The surface this antibody covers is a patchwork of strands and loops, where arginines sit among leucines, prolines and small polar side chains. It belongs to a type II toxin-antitoxin system PemK/MazF family toxin from Actinomycetota.

Target sequence: MVGDERTANSRLAERGGWRLVARGEIWWSDDEVLGRRPVLVLSRDAVLPALQRPLVAPLTTRIRDLPTEVVVDVDDGLPQPCVVSLDNVQPLSIALLVERITALSPERMAAVCRALGVATSC

Starting antibody Fv: VH: QVQLVQSGAEVKKPGSSVKVSCKASGYDSDVNDIHWVRQAPGQGLEWMGEIYISYGKADYNQRFKGRVTITADESTSTAYMELSSLRSEDTAVYYCARMYDDKVENSDIWGQGTLVTVSS VL: DIVMTQTPLSLSVTPGQPASISCRSSQSLVDMFGSTHLHWYLQKPGQSPQLLIYEASNRASGVPDRFSGSGSGTDFTLKISRVEAEDVGVYYCMQDFSSSPTFGQGTKLEIK

Predicted complex (target, then binder):
Amino acid sequence: MVGDERTANSRLAERGGWRLVARGEIWWSDDEVLGRRPVLVLSRDAVLPALQRPLVAPLTTRIRDLPTEVVVDVDDGLPQPCVVSLDNVQPLSIALLVERITALSPERMAAVCRALGVATSC
Amino acid sequence: QVQLVQSGAEVKKPGSSVKVSCKASGYDSDVNDIHWVRQAPGQGLEWMGEIYISYGKADYNQRFKGRVTITADESTSTAYMELSSLRSEDTAVYYCARMYDDKVENSDIWGQGTLVTVSS
Amino acid sequence: DIVMTQTPLSLSVTPGQPASISCRSSQSLVDMFGSTHLHWYLQKPGQSPQLLIYEASNRASGVPDRFSGSGSGTDFTLKISRVEAEDVGVYYCMQDFSSSPTFGQGTKLEIK
Repeated sequence: MVGDERTANSRLAERGGWRLVARGEIWWSDDEVLGRRPVLVLSRDAVLPALQRPLVAPLTTRIRDLPTEVVVDVDDGLPQPCVVSLDNVQPLSIALLVERITALSPERMAAVCRALGVATSC
Repeated sequence: QVQLVQSGAEVKKPGSSVKVSCKASGYDSDVNDIHWVRQAPGQGLEWMGEIYISYGKADYNQRFKGRVTITADESTSTAYMELSSLRSEDTAVYYCARMYDDKVENSDIWGQGTLVTVSS
Repeated sequence: DIVMTQTPLSLSVTPGQPASISCRSSQSLVDMFGSTHLHWYLQKPGQSPQLLIYEASNRASGVPDRFSGSGSGTDFTLKISRVEAEDVGVYYCMQDFSSSPTFGQGTKLEIK
């Protein structure tokens, strides 16, 4: 057998020895306080490999039309419209991010940043 | 530790209005979603509306639209519910609550309730 | 509005015996993430309501393990494995799936 492409790809997939978490990804979280719910990873990629408690914002299907909410929908890889809540940003143990759902576009993340600016008065 | 403390009982005449206050005491976040729920004597719970204190954005049960106004004073962490054109059917205990929120917490906090009696 | 229907409306139970309360919603309370927006409250005599069960099956802090919730979609059940005197009160199911929360009519639990 000459060359096994699976071996090279497997080593890339195993890099870090944990789930590969990136900024702008939406993950299922499994936190005792928050319960099982989706969160958006906000911490920048440069620190994520070393950061044990990245900043996240929860998603909810309860749309309140607040300036600190960002609607995400089927174009973002979600079955129906829901919101990211920037008023509820919190640190969360990276070990509690159990399954990736999707990743938001740079354009959507720009909207997230604007909503975070409203939430923090920046 | 966080408590919701409501204003005292009131006796009102038909056609007047009542304003009930709900003050959050203890440590509380800048983001507060306060709900108003009423209970007529011997009856069940009825949701009236909610307010997001930081933005002053209120949402109402359509059954009360035009008679209920929910407001807040962020500087005192106080929400208010005003019900106008009172009828005898509005006799109830009025609760404010910080209800379960799937974004942050798995618990709730209820005020002690305010009895409003509407009688001639 | 989502209509919440409880059965029975009144329940008289001998201490130590089980109790079961049903709640039906007029539409599914399961969101796109599989979370169920159904909660159970107890209002003890002379008290404000208090959360017992959140998201159909999770006990709130300090709630004894004799309380359990189950169900999916539109049909939900609250069970008390062994009723105690302190369990007297009115039990409500509530949905916050929509932006306009609604409660069931309540189930009064009494000790006989």

Residues are numbered sequentially along each chain, not by an antibody scheme. All structures and binding changes here are computed, with nothing measured at the bench.

Q: What does heavy-chain I51Y do at a CDR-H2 position that has no lasting contact with the target?

A: The swap is predicted to be damaging, and no reliable binding pose emerges. Contacts don't explain this, though the larger ring may disturb the loop's own packing.

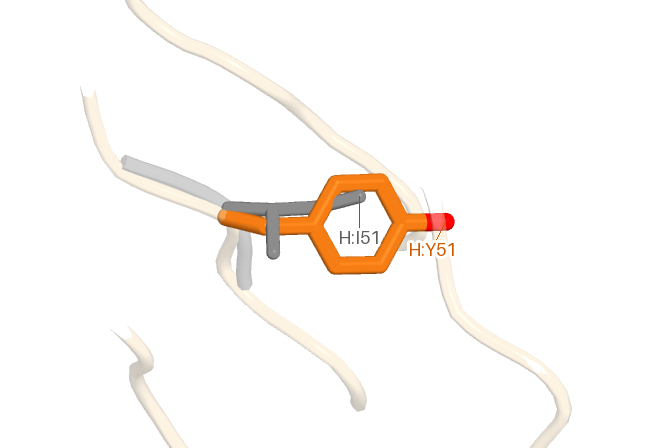
Heavy-chain I51Y laid onto the earlier pose, old side chain gray and new orange, with no target residue (blue in other close-ups) near enough to draw. The close-ups each come from a single predicted structure, whose polar contacts are dashed; the description keeps to bonds found in a majority of the models.

Q: How does heavy-chain H35I/D102Y with light-chain D31Y fare on the starting antibody? Heavy-chain H35 grazes target R62, heavy-chain D102 hydrogen-bonds to target T60 and, through its backbone, R37, and light-chain D31 rests on target T61.

A: Predicted affinity is far lower, and the antibody cannot be placed with confidence. Removing two acids near an arginine-rich surface is a plausible cause, but no single swap can be blamed.

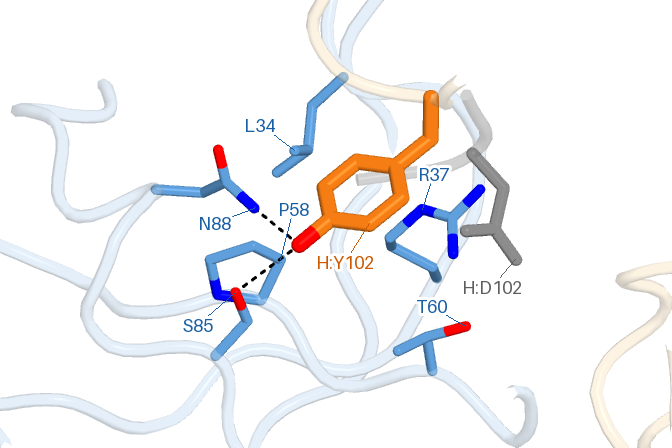
Heavy-chain D102Y among target L34, R37, P58, T60, S85 and N88.

Q: What about heavy-chain D102K alone, reversing the charge of the CDR-H3 residue that bonds to target R37 and T60?

A: This design is predicted to bind far more weakly, with no trustworthy pose. Lysine cannot accept a side-chain hydrogen bond as aspartate does, and target R37 may repel it.

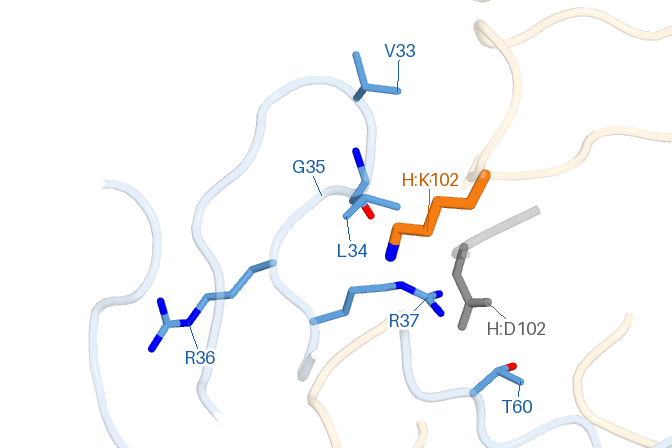
Heavy-chain D102K beside target V33 through R37 and T60.

Q: Heavy-chain E50, in CDR-H2, forms salt bridges with target R62 and R64. What follows from E50R?

A: It is expected to reduce affinity. The arginine finds no stable partner, and heavy-chain K57, D102 and K103 lose their interactions with target L66, T60 and P58, respectively. The missing salt bridges are the likely cause.

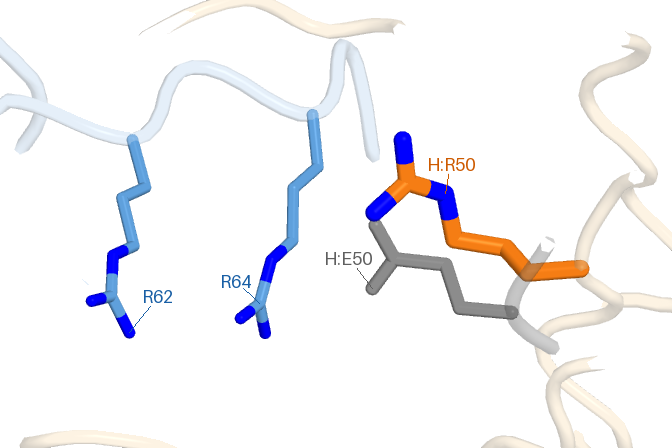
Heavy-chain E50R with target R62 and R64.

Q: What comes of heavy-chain K103L/N106R with light-chain M32K? In CDR-H3, K103 lies against target P58, T60, S85 and N88, while N106 only brushes target V33. Light-chain M32 nestles among target T61, P79, Q80 and C82.

A: The combination is predicted to diminish binding sharply, leaving the pose uncertain. Leucine lacks lysine's reach, and a charge may be unwelcome where methionine fits, but the three effects cannot be separated.

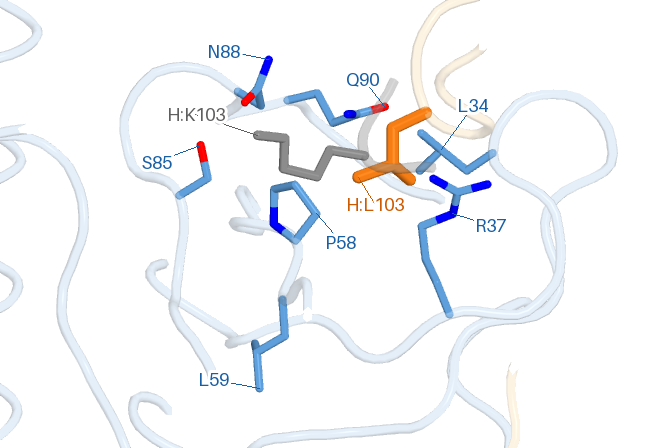
Heavy-chain K103L laid onto the earlier pose, near target P58, L59, S85 and N88.

Q: And if heavy-chain E50F puts a neutral ring in place of the glutamate that pairs with target R62 and R64?

A: Predicted affinity is lower, so the starting antibody is still the working design. Like arginine, phenylalanine makes no lasting contact here, which suggests that losing the acid is costly even without adding a positive charge.

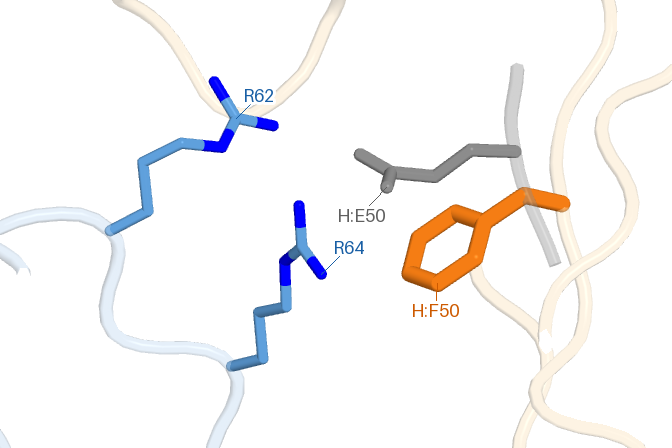
Heavy-chain E50F with target R62 and R64.

Q: Heavy-chain D33, in CDR-H1, also forms a salt bridge with target R64. How does D33W fare?

A: The swap is predicted to be advantageous and enters the working design. Tryptophan lies against target R64 and L66, while heavy-chain Y52 leaves R64 to touch and hydrogen-bond with target D87. A broad ring can cover both an arginine and a leucine, which probably repays the lost salt bridge.

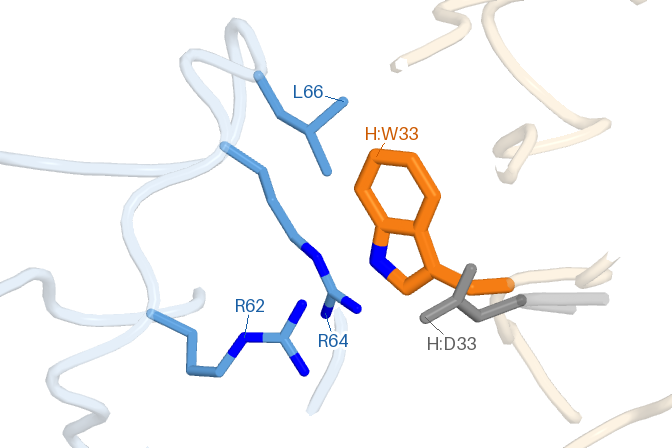
Heavy-chain D33W with target R62, R64 and L66.

Q: What does light-chain D96T do, given that this CDR-L3 aspartate forms a salt bridge with target R62?

A: The design is predicted to bind more weakly, and the aspartate stays. Threonine only skims target R62, and light-chain F33 loses touch with target L78. A neutral hydroxyl seems a poor substitute for the charge pair.

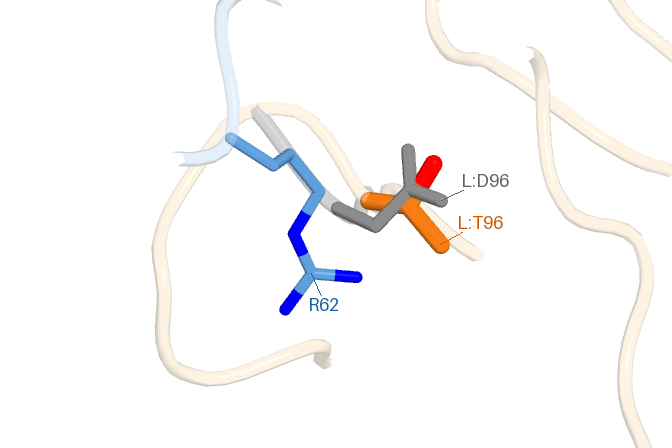
Light-chain D96T beside target R62.

Q: How about heavy-chain H35R/Y100N with light-chain D31R? Heavy-chain H35 now grazes target R64, heavy-chain Y100 hydrogen-bonds to target R37, and light-chain D31 sits against target T61.

A: These swaps are expected to reduce affinity greatly, and no dependable pose remains. Two more arginines facing an arginine-rich surface may be repelled, though the loss of the tyrosine could matter too. None is kept.

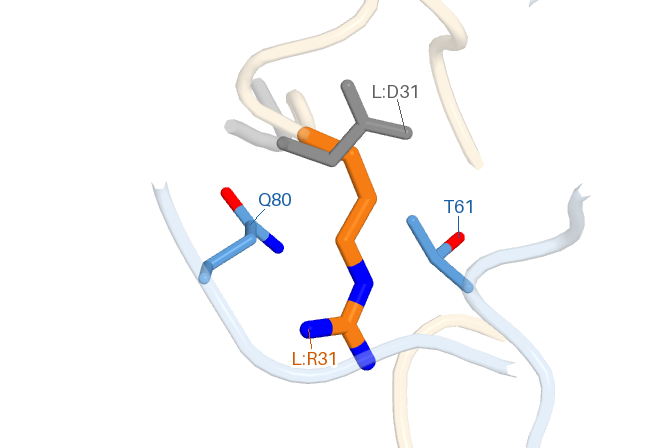
Light-chain D31R with target T61 and Q80.

Q: Heavy-chain W33 covers target R64 and L66. What happens with W33E, an acid one carbon longer than the original aspartate?

A: It is predicted to be damaging, so tryptophan remains. Glutamate forms a salt bridge with target R64, but heavy-chain E50 loses its own, and heavy-chain Y52 lets go of target D87. New hydrogen bonds from light-chain D31 and S35 to target T61 and R37 apparently don't compensate. With both acids trailing tryptophan, this position seems to reward packing over charge.

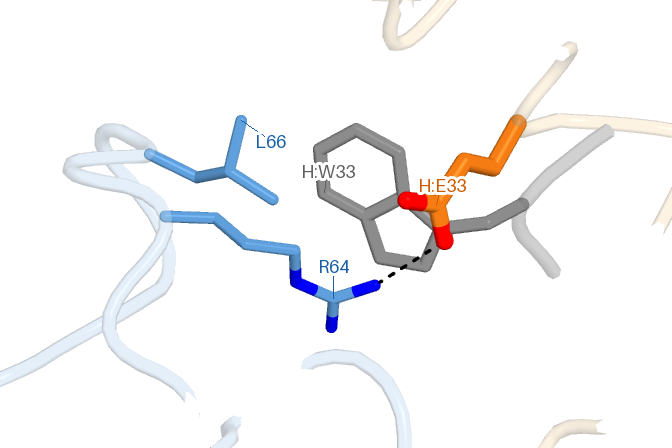
Heavy-chain W33E with target R64 and L66.

Q: What is the effect of heavy-chain V31Y/Y55F/N106R? In the working design, V31 and N106 have no consistent target partner, while Y55, in CDR-H2, leans on target P67 and T68 and hydrogen-bonds to D87.

A: Together they are predicted to boost binding, and all three are carried forward. Heavy-chain F55 gives up the hydrogen bond, keeps target P67 and T68, and adds V118 on a target helix. Heavy-chain R106 hydrogen-bonds to the backbone of target V33 and L34 and rests on L34, despite the like charge of target R37 nearby. Heavy-chain Y31 makes no lasting contact. Elsewhere, light-chain D31 gains a hydrogen bond to target T61, and heavy-chain Y52 stops packing against target D87. The extra hydrophobic contact or the backbone bonds could explain the gain, but no swap is tested alone.

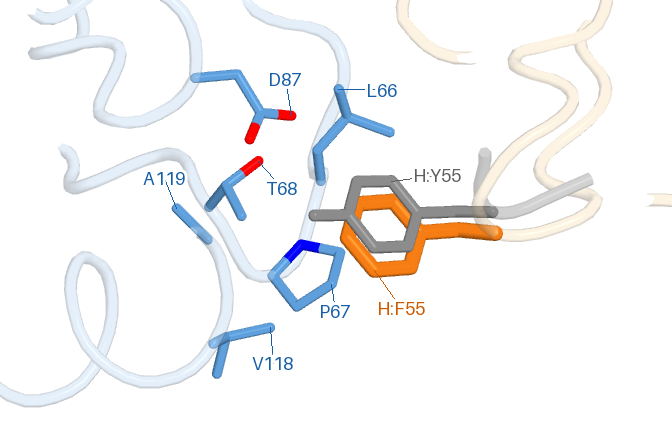
Heavy-chain Y55F among target L66, P67, T68, D87, V118 and A119.

Q: Light-chain S35, in CDR-L1, holds no regular contact with the target. What does S35I bring?

A: Predicted affinity is higher, making this the working design. Isoleucine settles against target R37, while heavy-chain D102 gives up its packing and backbone hydrogen bond there. The larger, nonpolar side chain probably covers a part of the arginine that serine cannot.

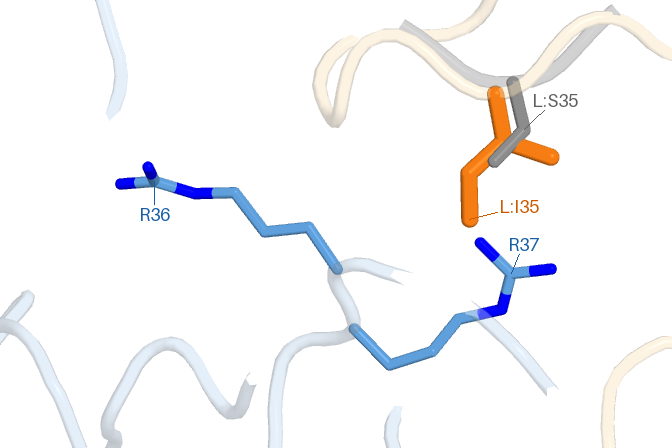
Light-chain S35I beside target R36 and R37.

Q: What about heavy-chain D59Y, at a CDR-H2 position that only brushes target R64?

A: The swap is predicted to be tolerated, with binding about unchanged, and it is not kept. Tyrosine lies on target R64 and hydrogen-bonds to its backbone, but heavy-chain K57 loses its bond to that backbone, so the trade may simply cancel out. Heavy-chain E105 also meets target L34 while nearing the like charge of target D31, and light-chain Y54 bonds to the backbone of target V33.

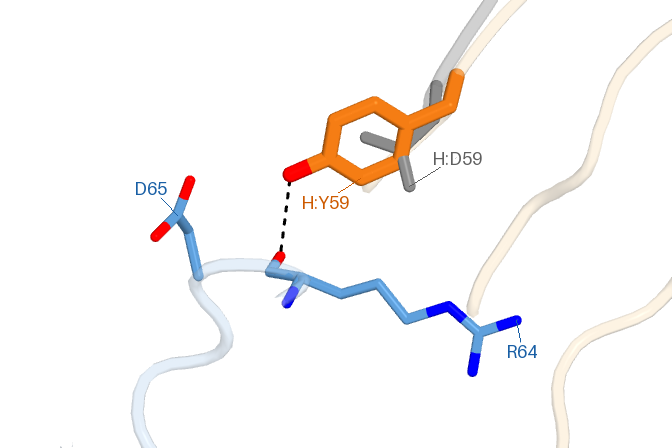
Heavy-chain D59Y with target R64 and D65.

Q: Light-chain M32 touches target T61, P79, Q80 and C82. How does M32I, one hydrophobic residue for another, fare?

A: It is predicted to diminish binding, so methionine stays. Isoleucine keeps the other contacts but misses target C82, which suggests that this spot needs a long, flexible, nonpolar side chain.

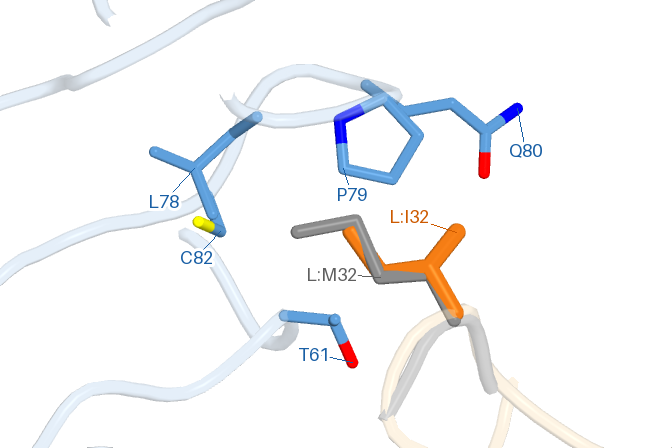
Light-chain M32I among target T61, L78, P79, Q80 and C82.

The best design overall carries heavy-chain V31Y/D33W/Y55F/N106R and light-chain S35I. It is predicted to bind far more tightly than the starting antibody, with a confidently modelled interface.

Final antibody Fv: VH: QVQLVQSGAEVKKPGSSVKVSCKASGYDSDYNWIHWVRQAPGQGLEWMGEIYISFGKADYNQRFKGRVTITADESTSTAYMELSSLRSEDTAVYYCARMYDDKVERSDIWGQGTLVTVSS VL: DIVMTQTPLSLSVTPGQPASISCRSSQSLVDMFGITHLHWYLQKPGQSPQLLIYEASNRASGVPDRFSGSGSGTDFTLKISRVEAEDVGVYYCMQDFSSSPTFGQGTKLEIK

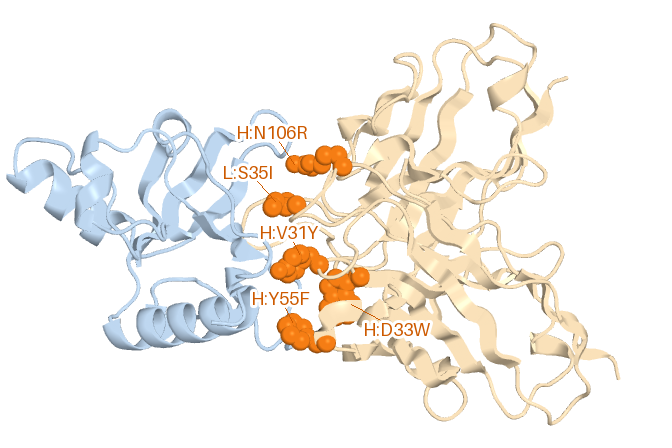
The whole final complex, target pale blue and antibody pale orange, with side chains that differ from the start as orange spheres.

The predictions favor a binder that meets this target's arginines with both acids and nonpolar bulk. In the final model, heavy-chain E50 and D101 pair with target R64, light-chain D96 with target R62, and light-chain E55 with target R37, while heavy-chain D102 hydrogen-bonds to target T60. Beside these acids, tryptophan is favored at heavy-chain 33, over target R64 and L66, and isoleucine at light-chain 35, against target R37.

Packing carries much of the rest. Light-chain M32 reaches target C82, the ring of light-chain F33 sits among target W28, P38, L59 and L78, and heavy-chain F55 spans target P67, T68 and V118. The long side chain of heavy-chain K103 runs along target P58, T60, S85 and N88.

The predictions argue against replacing the acids at heavy-chain 50 and 102 or light-chain 96, shortening light-chain M32, and putting tyrosine at heavy-chain 51. Added positive charge is best avoided where an acid already engages the target.